# Mutating a minibinder against phosphoglycerate dehydrogenase

A loop phenylalanine, met by aromatic side chains from the binder, marked this site on phosphoglycerate dehydrogenase from the Bacteroidota/Chlorobiota group. However plausible, the structures and binding effects below were computed, not measured.

Target sequence: MKKYVLLLETIDDEADQLLRNSAIVIEAFDGSDIVKLAQSSDISAIITRGKGIVNKHLMDVCPHLEVVARCGVGLDNIDVAEASRRKVKVINAPGSNSGTIAEHTLTLMLMSIRNAWKSVERVKAGDWAWRSRYQGDELRGKTLGILGMGNIGKRVAGLASAFGMHVIFWDKFPVESEFKSFEMNEVLQRSDIVTIHVPLLSETANLIGRKELSLMQPHAILINAARGAIVDEDALTEALNMDYIAGFAADVLATEPPPGDNPLVNHPKTLITPHSGSLTKTTYREMCVSTIENVVSILNGGKADPASVFNRESILP

Starting binder: SDEEYEEYRKKYLSVLKSYFSSKLAEFFMKEVEKMAKEELEENGLGDEDLDIEMQMLANMFIEYYA

Computed backbone of the complex, before any changes:
């Protein structure tokens, strides 16, 4: 007999079909009577993406709840402690966007070094003569300095190496790699392109400030697809204005959305994408499908991927 | 309490060691402890929130480095 699932937000079409093939779905998309809808049936699972809130009050009306699932990574909208106390599994999709962010990092690198956005803009404006002022370059033979050699950094290293780049790195932690590691200052000094892939911690806030920017080469490009607060944006603005570095490309800023007067947004040496590096159709589908497969498996008396059970350690007997 | 703290520290160090070498897991655990302490103090949270804070921080390192 199929179990009841409370769906708080729409999900990818393939995942939605998979879910409806295995369960009776109660849609609670507008949010106004979620608790009443949950009371109408014996809810075994609650599914959200990030806006649908799963708190104690909602769980109170679902006495046979087995799983709460987020089609994504972050769990800010789920009371994980309460779920754990009830021995309810909390499912997410850890690491699901690492390949996607690595691709976006390469996109920023290529757009920057080829100056591709400017060329497209000039042609659209009827300025074919721009070709006589074009000063783009290529990745081949250049040195890439990676700050942070975790999951994303390693993927970027492999992609950059395939482009014929010489890859070096720094990580605060003793990460093993086939590429050469150096102290951070030496990575900054040696690199034609520096890309940031460290997590935001108390000690990585403003990791790249005035001193660090002064160590970079005047032709160097800084890439940030990690977190905005890792870069001191006042120092960066000064470095760009004074030609201490040649460019900055990022998917993140310290304040999002940036205020209208943020000097980096319209700076001629910057390329900024709107924190969209992980927002691909492919990643969305994969996160949803993988999450729903785990939910369906649990509801059918099977097991989820242990890596996807966020509170696995908190619900052990 | 100090007993609950040590219980959770050992738990999450063990979790980190299941993904990383002992050397790397120890470095991550030191940072987890520092950040969890800061979060609990800044937000006035009690010992019952420590398990969840350490879990979230340990999972951040797992997601980032594993």
């Amino acid at each position: 007999m199929k179990k009841y699932v409370l769906l708080l937000e729409t999900i990818d079409d393939e995942a939605d079909q998979l879910l409806r093939n295995s369960a009776i779905v109660i849609e609670a998309f507008d949010g106004s009577d979620i608790v009443k809808l949950a009371q109408s049936s014996d809810i075994s699972a609650i599914i959200t993406r990030g806006k649908g809130i799963v708190n104690k009050h909602l769980m109170d009306v679902c006495p046979h709840l087995e799983v709460v699932a987020r089609c994504g990574v972050g769990l800010d909208n789920i009371d994980v402690a309460e779920a754990s106390r009830r021995k309810v599994k909390v499912i997410n999709a850890p690491g699901s966007n690492s390949g996607t962010i690595a691709e976006h990092t390469l996109t920023l690198m290529l757009m920057s070094i080829r100056n591709a956005w400017k060329s497209v803009e000039r042609v659209k404006a009827g300025d074919w003569a721009w070709r006589s002022r074009y000063q783009g370059d290529e990745l081949r033979g250049k040195t890439l300095g990676i700050l942070g050699m975790g999951n994303i950094g390693k993927r970027v290293a492999g992609l950059a190496s395939a482009f014929g780049m010489h890859v070096i790195f720094w990580d605060k932690f003793p990460v093993e790699s086939e590429f050469k590691s150096f102290e951070m200052n030496e990575v900054l000094q040696r690199s034609d392109i520096v890309t940031i892939h460290v997590p935001l911690l108390s000690e990585t806030a403003n990791l790249i400030g005035r001193k660090e920017l002064s160590l970079m080469q005047p032709h160097a490009i800084l890439i940030n697809a990690a977190r905005g607060a890792i870069v001191d944006e006042d120092a960066l603005t000064e470095a760009l204005n004074m030609d201490y570095i040649a460019g900055f490309a990022a998917d993140v800023l310290a304040t999002e959305p940036p205020p209208g007067d943020n000097p980096l947004v319209n700076h001629p040496k910057t390329l900024i994408t709107p924190h969209s590096g992980s927002l691909t159709k492919t990643t969305y589908r994969e996160m949803c499908v993988s999450t729903i497969e785990n939910v369906v498996s649990i509801l059918n008396g099977g097991k989820a991927d242990p890596a996807s059970v966020f509170n696995r350690e908190s619900i052990l007997p | 309490s100090d007993e609950e703290y040590e219980e959770y520290r050992k738990k999450y160090l063990s979790v980190l060691k299941s993904y990383f070498s002992s050397k790397l897991a120890e470095f991550f655990m030191k940072e987890v402890e520092k950040m969890a302490k800061e979060e609990l103090e800044e937000n006035g949270l009690g010992d019952e929130d420590l398990d969840i804070e350490m879990q979230m921080l340990a999972n951040m390192f797992i997601e980032y480095y594993a």

Residues numbered up to 66 belonged to the binder, and all higher numbers to the target. Each mutant was made from the incumbent, the best design so far, and compared with it.

## Lysine 23 to methionine, tyrosine 64 to asparagine

The predicted verdict was destabilizing for binding. Lys23 had rested against target Pro174, and Tyr64 against Val198 and Pro199. Losing the ring may have cost nonpolar packing, but the mutant could not be placed reliably.

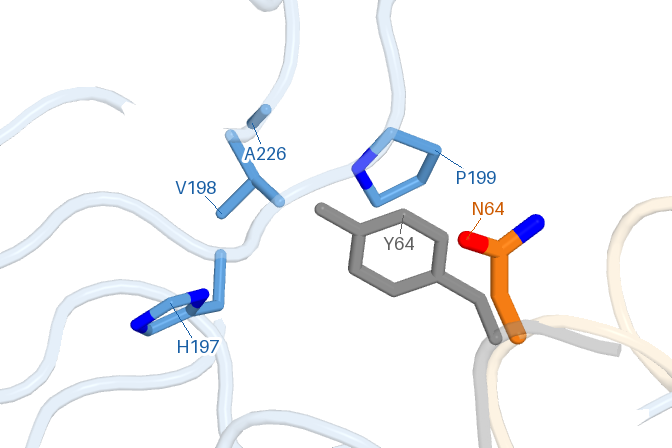
Tyrosine 64 to asparagine, with the old side chain gray, the new one orange and target residues, including Val198 and Pro199, blue. Each close-up shows one of several predicted models, with close polar atoms joined by dashes; the text goes by what most predictions agree on, which may be fewer bonds.

## Valine 15 to phenylalanine, leucine 24 to phenylalanine, glutamine 55 to lysine, glutamate 63 to threonine

According to the prediction, these mutations made the binder worse at holding the target. The original residues had touched target Glu313, Pro174, Ser314 and Val73, respectively. With no dependable model of the new complex, the cause stayed open.

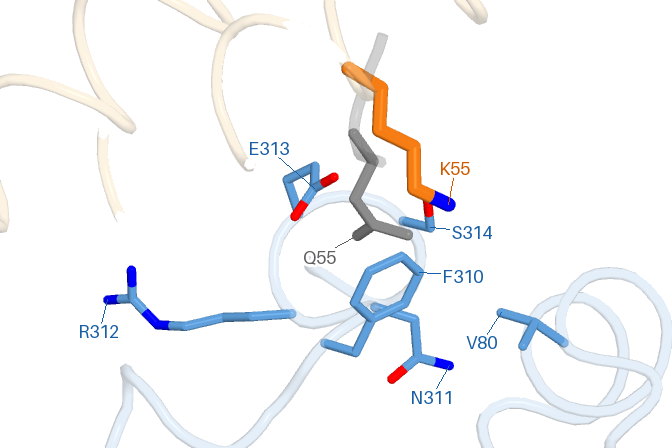
Glutamine 55 to lysine, with target Phe310, Asn311 and Ser314.

## Aspartate 51 to asparagine, glutamate 63 to leucine, alanine 66 to valine

Introducing these mutations left predicted affinity about unchanged, and the incumbent stayed. Position 51 lost a glancing contact with target Ser314, and position 63 traded Val73 for Pro94. Val66 kept the hydrogen bond to Asn151, which used the binder's backbone.

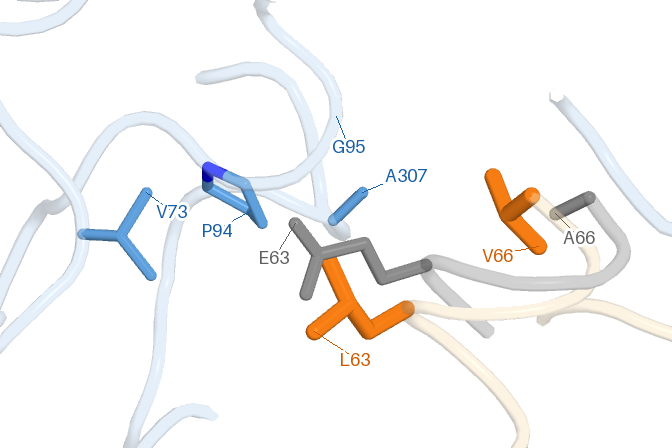
Glutamate 63 to leucine and alanine 66 to valine, with target Val73 and Pro94.

## Tyrosine 12 to phenylalanine, aspartate 51 to asparagine, tyrosine 65 to serine, alanine 66 to valine

This mutant was predicted to be a far poorer binder. Tyr65 had nestled among target Met149, Gly150, Phe173 and Val175, hydrogen-bonding to Asp171. Serine probably could not fill that space, although the mutant's placement was uncertain and the other mutations may have contributed.

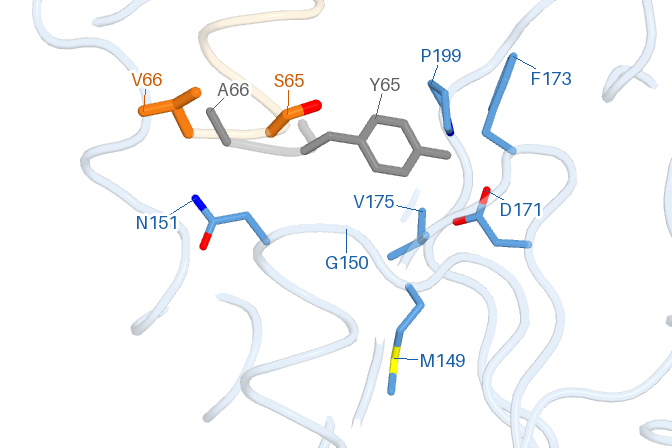
Tyrosine 65 to serine and alanine 66 to valine, overlaid on the earlier pose, with target Asn151, Asp171 and Phe173.

## Methionine 35 to valine, glutamine 55 to threonine, methionine 56 to asparagine, tyrosine 65 to methionine

The computed call was far worse, and no trustworthy pose emerged. Met65 lacked the ring and hydroxyl that had engaged target Phe173 and Asp171. The shorter side chains elsewhere may also have withdrawn from Leu201 and Phe310.

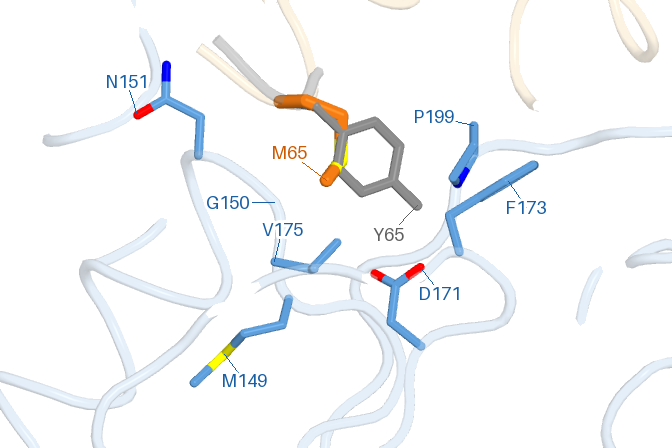
Tyrosine 65 to methionine, overlaid on the earlier pose, with target Asp171 and Phe173.

## Phenylalanine 27 to tyrosine, glutamine 55 to phenylalanine, alanine 66 to leucine

These mutations were modelled as destabilizing for binding. Phenylalanine's side chain could not replace the hydrogen bond from Gln55 to target Ser314, but that explanation remained tentative without a reliable structure.

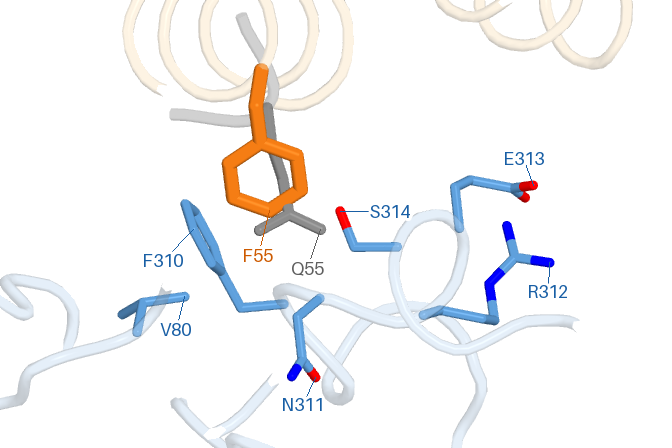
Glutamine 55 to phenylalanine, with target Phe310 and Ser314.

## Valine 15 to tyrosine, glutamine 55 to aspartate, glutamate 63 to glutamine

In the prediction, this mutant held the target far better, and it became the incumbent. Asp55 hydrogen-bonded to both the side chain and backbone of target Ser314, plausibly because a carboxylate suits hydroxyl and amide donors. Gln63 bonded to Asn92, Tyr15 kept the contact with Glu313, and binder Asp49 gained a salt bridge to Arg85. No mutation could be credited alone.

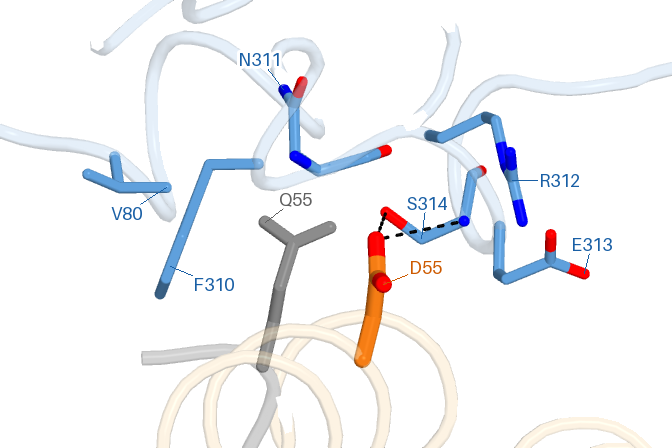
Glutamine 55 to aspartate, with target Asn311, Glu313 and Ser314.

## Tyrosine 19 to phenylalanine, lysine 23 to tyrosine, phenylalanine 27 to isoleucine, glutamine 63 to glutamate

Introducing this set decreased predicted affinity. Positions 23 and 27 still touched target Pro174. Position 63 exchanged its Asn92 hydrogen bond for a backbone bond to Asn151, and binder Tyr65 slipped off Met149, suggesting a less snug helix end.

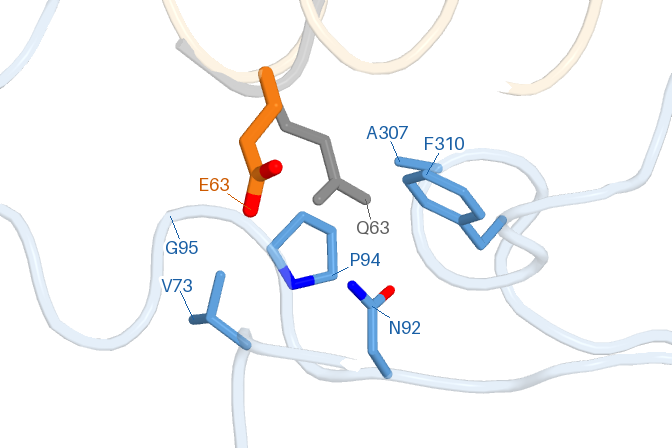
Glutamine 63 to glutamate, with target Asn92, Pro94 and Phe310.

## Phenylalanine 27 to tyrosine, glutamine 63 to glutamate

This pair was expected to bind on par with the incumbent and was not kept. Tyr27 stayed against target Pro174. The Asn92 bond disappeared again, perhaps offset by new hydrogen bonds from binder Tyr15, Tyr19 and Asn59 to Arg312.

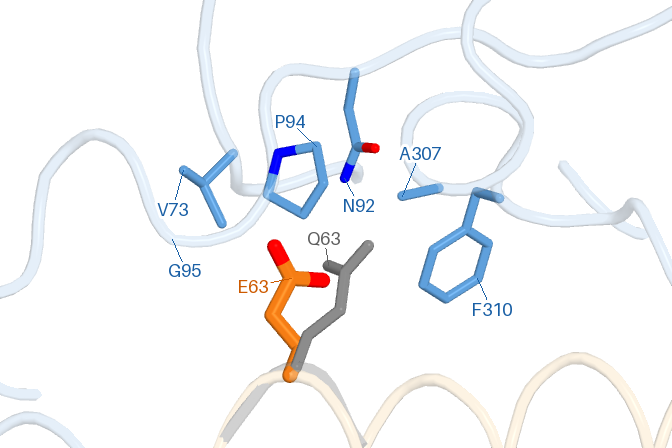
Glutamine 63 to glutamate, with target Val73 and Asn92.

## Glutamate 7 to alanine, phenylalanine 27 to asparagine, leucine 45 to glutamate, glutamate 53 to tyrosine

The computed call was better, and all these mutations were carried forward. Tyr53 hydrogen-bonded to target Arg85, whereas glutamate had made no lasting contact. Asn27 still met Pro174, while Ala7 and Glu45 stayed off the interface. Binder Tyr15 and Tyr19 gained bonds to Arg312, and Asp55 to the Glu313 backbone, so the benefit may have been distributed.

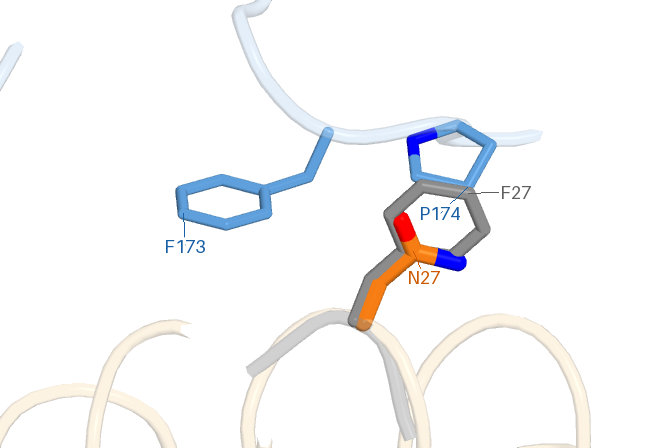
Phenylalanine 27 to asparagine, with target Phe173 and Pro174.

## Tyrosine 15 to methionine, aspartate 55 to arginine

The predicted verdict was strongly destabilizing for binding. Met15 lacked the hydroxyl to bond with target Arg312, and Arg55 lost aspartate's whole network around Glu313 and Ser314. A long cation probably fitted poorly where a short hydrogen-bond acceptor had sat.

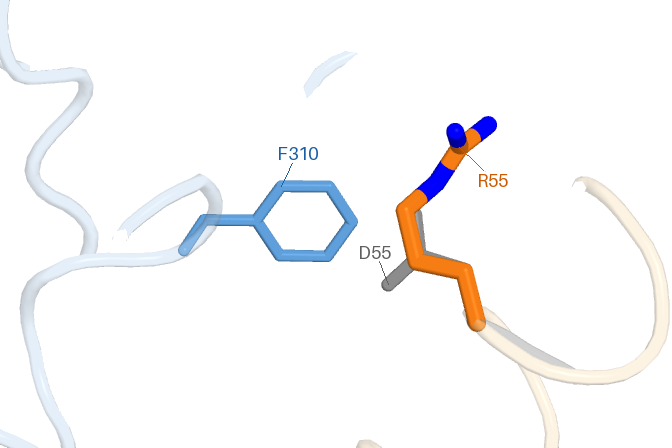
Aspartate 55 to arginine, with target Phe310 and the old binder overlaid on the new pose.

## Glutamate 31 to aspartate, methionine 56 to valine, tyrosine 64 to aspartate

According to the prediction, this mutant held the target less well. Asp31 kept the salt bridge to target Lys172, but Val56 no longer reached Ala81. Asp64 retained backbone bonding to Asn151 while giving up Val198 and Pro199, and binder Tyr65 lost Met149 and Phe173. Reduced packing seemed the likely cost.

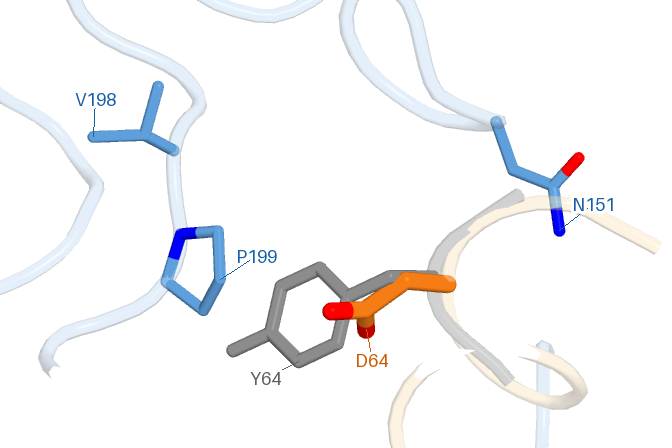
Tyrosine 64 to aspartate, with target Asn151, Val198 and Pro199.

## Phenylalanine 28 to glycine, glutamate 31 to glutamine, tyrosine 53 to arginine, tyrosine 65 to phenylalanine

Introducing these mutations sharply decreased predicted affinity. Gly28 only grazed target Phe173, Arg53 lost the bond to the like-charged Arg85, and Phe65 had no hydroxyl for Asp171. Gln31 replaced a salt bridge with hydrogen bonds to Lys172 and Glu203. Several losses may have added up.

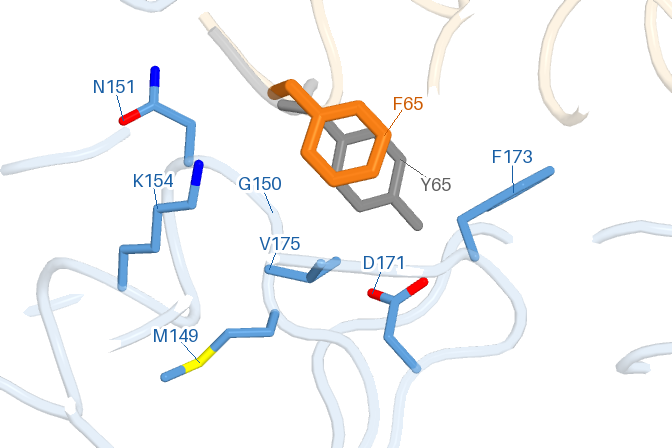
Tyrosine 65 to phenylalanine, with target Met149, Asp171 and Phe173.

## Glycine 44 to aspartate, leucine 57 to tyrosine

This mutant was predicted to be a better binder and replaced the incumbent. Neither loop position 44 nor helix position 57 touched the target consistently, before or after. Binder Gln63 gained packing against Val73, but the contacts did not clearly explain the improvement.

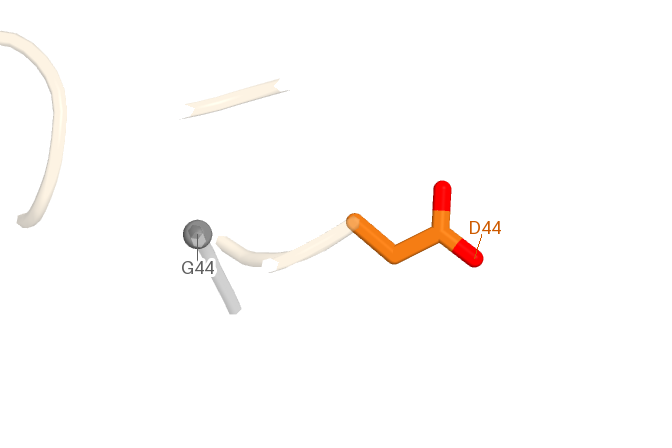
Glycine 44 to aspartate, with the old binder overlaid on the new pose and no target residue near enough to draw.

## Asparagine 27 to isoleucine, aspartate 51 to asparagine

The computed call was worse. Ile27 still met target Phe173 and Pro174, and Asn51 still met Ser314. Binder Lys23 lost Pro174 and Gln63 lost Val73, suggesting an indirect effect.

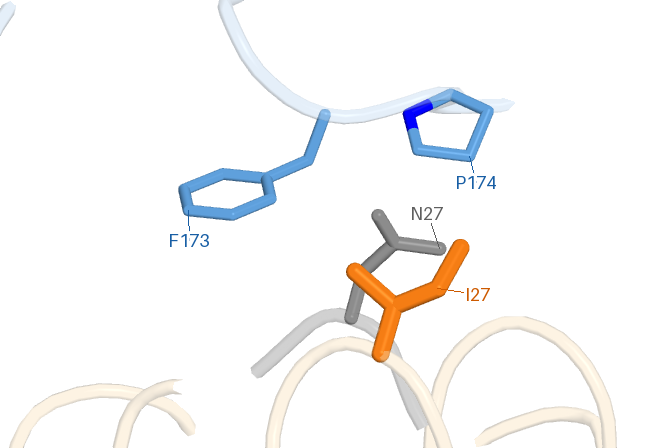
Asparagine 27 to isoleucine, with target Phe173 and Pro174.

## Leucine 24 to lysine, glutamate 39 to valine, aspartate 51 to asparagine

This set was modelled as destabilizing for binding. Leu24 had covered target Phe173 and Pro174, whereas lysine merely brushed Pro174, perhaps because its charge suited that nonpolar patch poorly. Val39 remained off the interface, and a new bond from Asn51 to the Ser314 backbone evidently did not compensate.

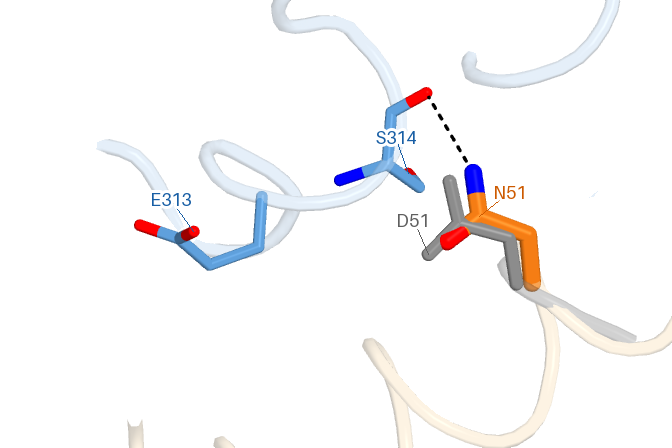
Aspartate 51 to asparagine, with target Glu313 and Ser314.

## Phenylalanine 28 to tyrosine, aspartate 55 to asparagine

This mutant was expected to be a far poorer binder. Asn55 bonded to the backbone of target Phe310 and Glu313 but no longer to Ser314, suggesting that an amide could not replace the carboxylate. Tyr28 kept Phe173 and bonded to the Pro174 backbone, yet may have shifted its helix, since binder Lys23 and Met35 lost contacts.

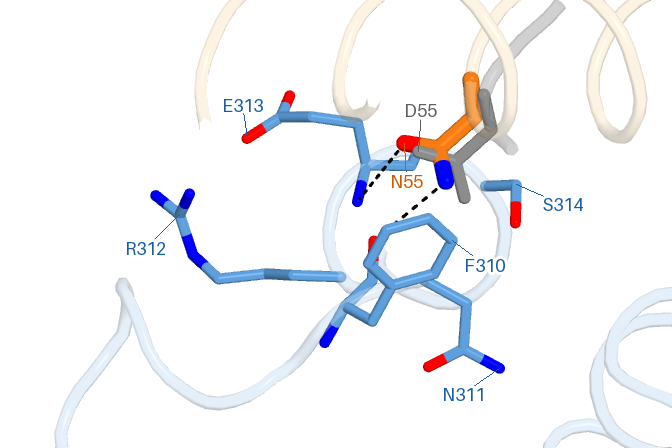
Aspartate 55 to asparagine, with target Phe310, Glu313 and Ser314.

## The final design and what the predictions favored

Best design overall: SDEEYEAYRKKYLSYLKSYFSSKLAENFMKEVEKMAKEELEENDEGDEDLDIYMDMYANMFIQYYA

Predicted to bind far better than the start, it carried the new residues Ala7, Tyr15, Asn27, Asp44, Glu45, Tyr53, Asp55, Tyr57 and Gln63.

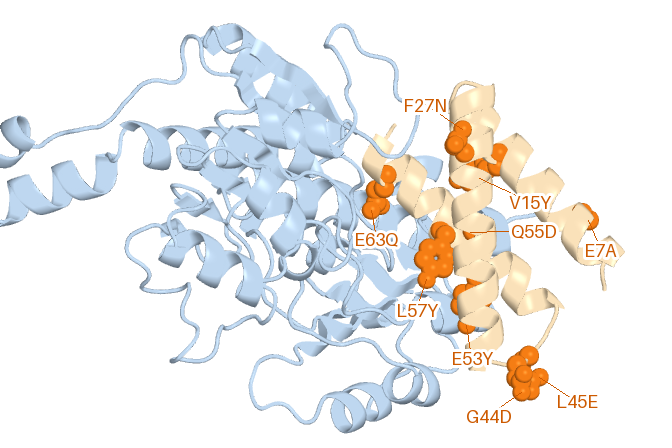
The final complex, with the target pale blue, the binder pale orange and side chains differing from the start as orange spheres.

Because mutations always came in groups, each preference was an inference. The predictions favored a short carboxylate at binder position 55, facing target Glu313 and Ser314, and tyrosine at 65, with its ring against Phe173 and hydroxyl toward Asp171. They also favored an aromatic ring at 64 beside Pro199, nonpolar side chains at 24 and 28 against Phe173, and hydrogen-bonding tyrosines at 15 and 19 for Arg312 and at 53 for Arg85. Positions 27 and 63 were more permissive, although isoleucine at 27 appeared only in poorer mutants.

The predictions disfavored removing the charge at 55 or making it positive, replacing Tyr65, shrinking Tyr64 or Phe28, and putting lysine at 24.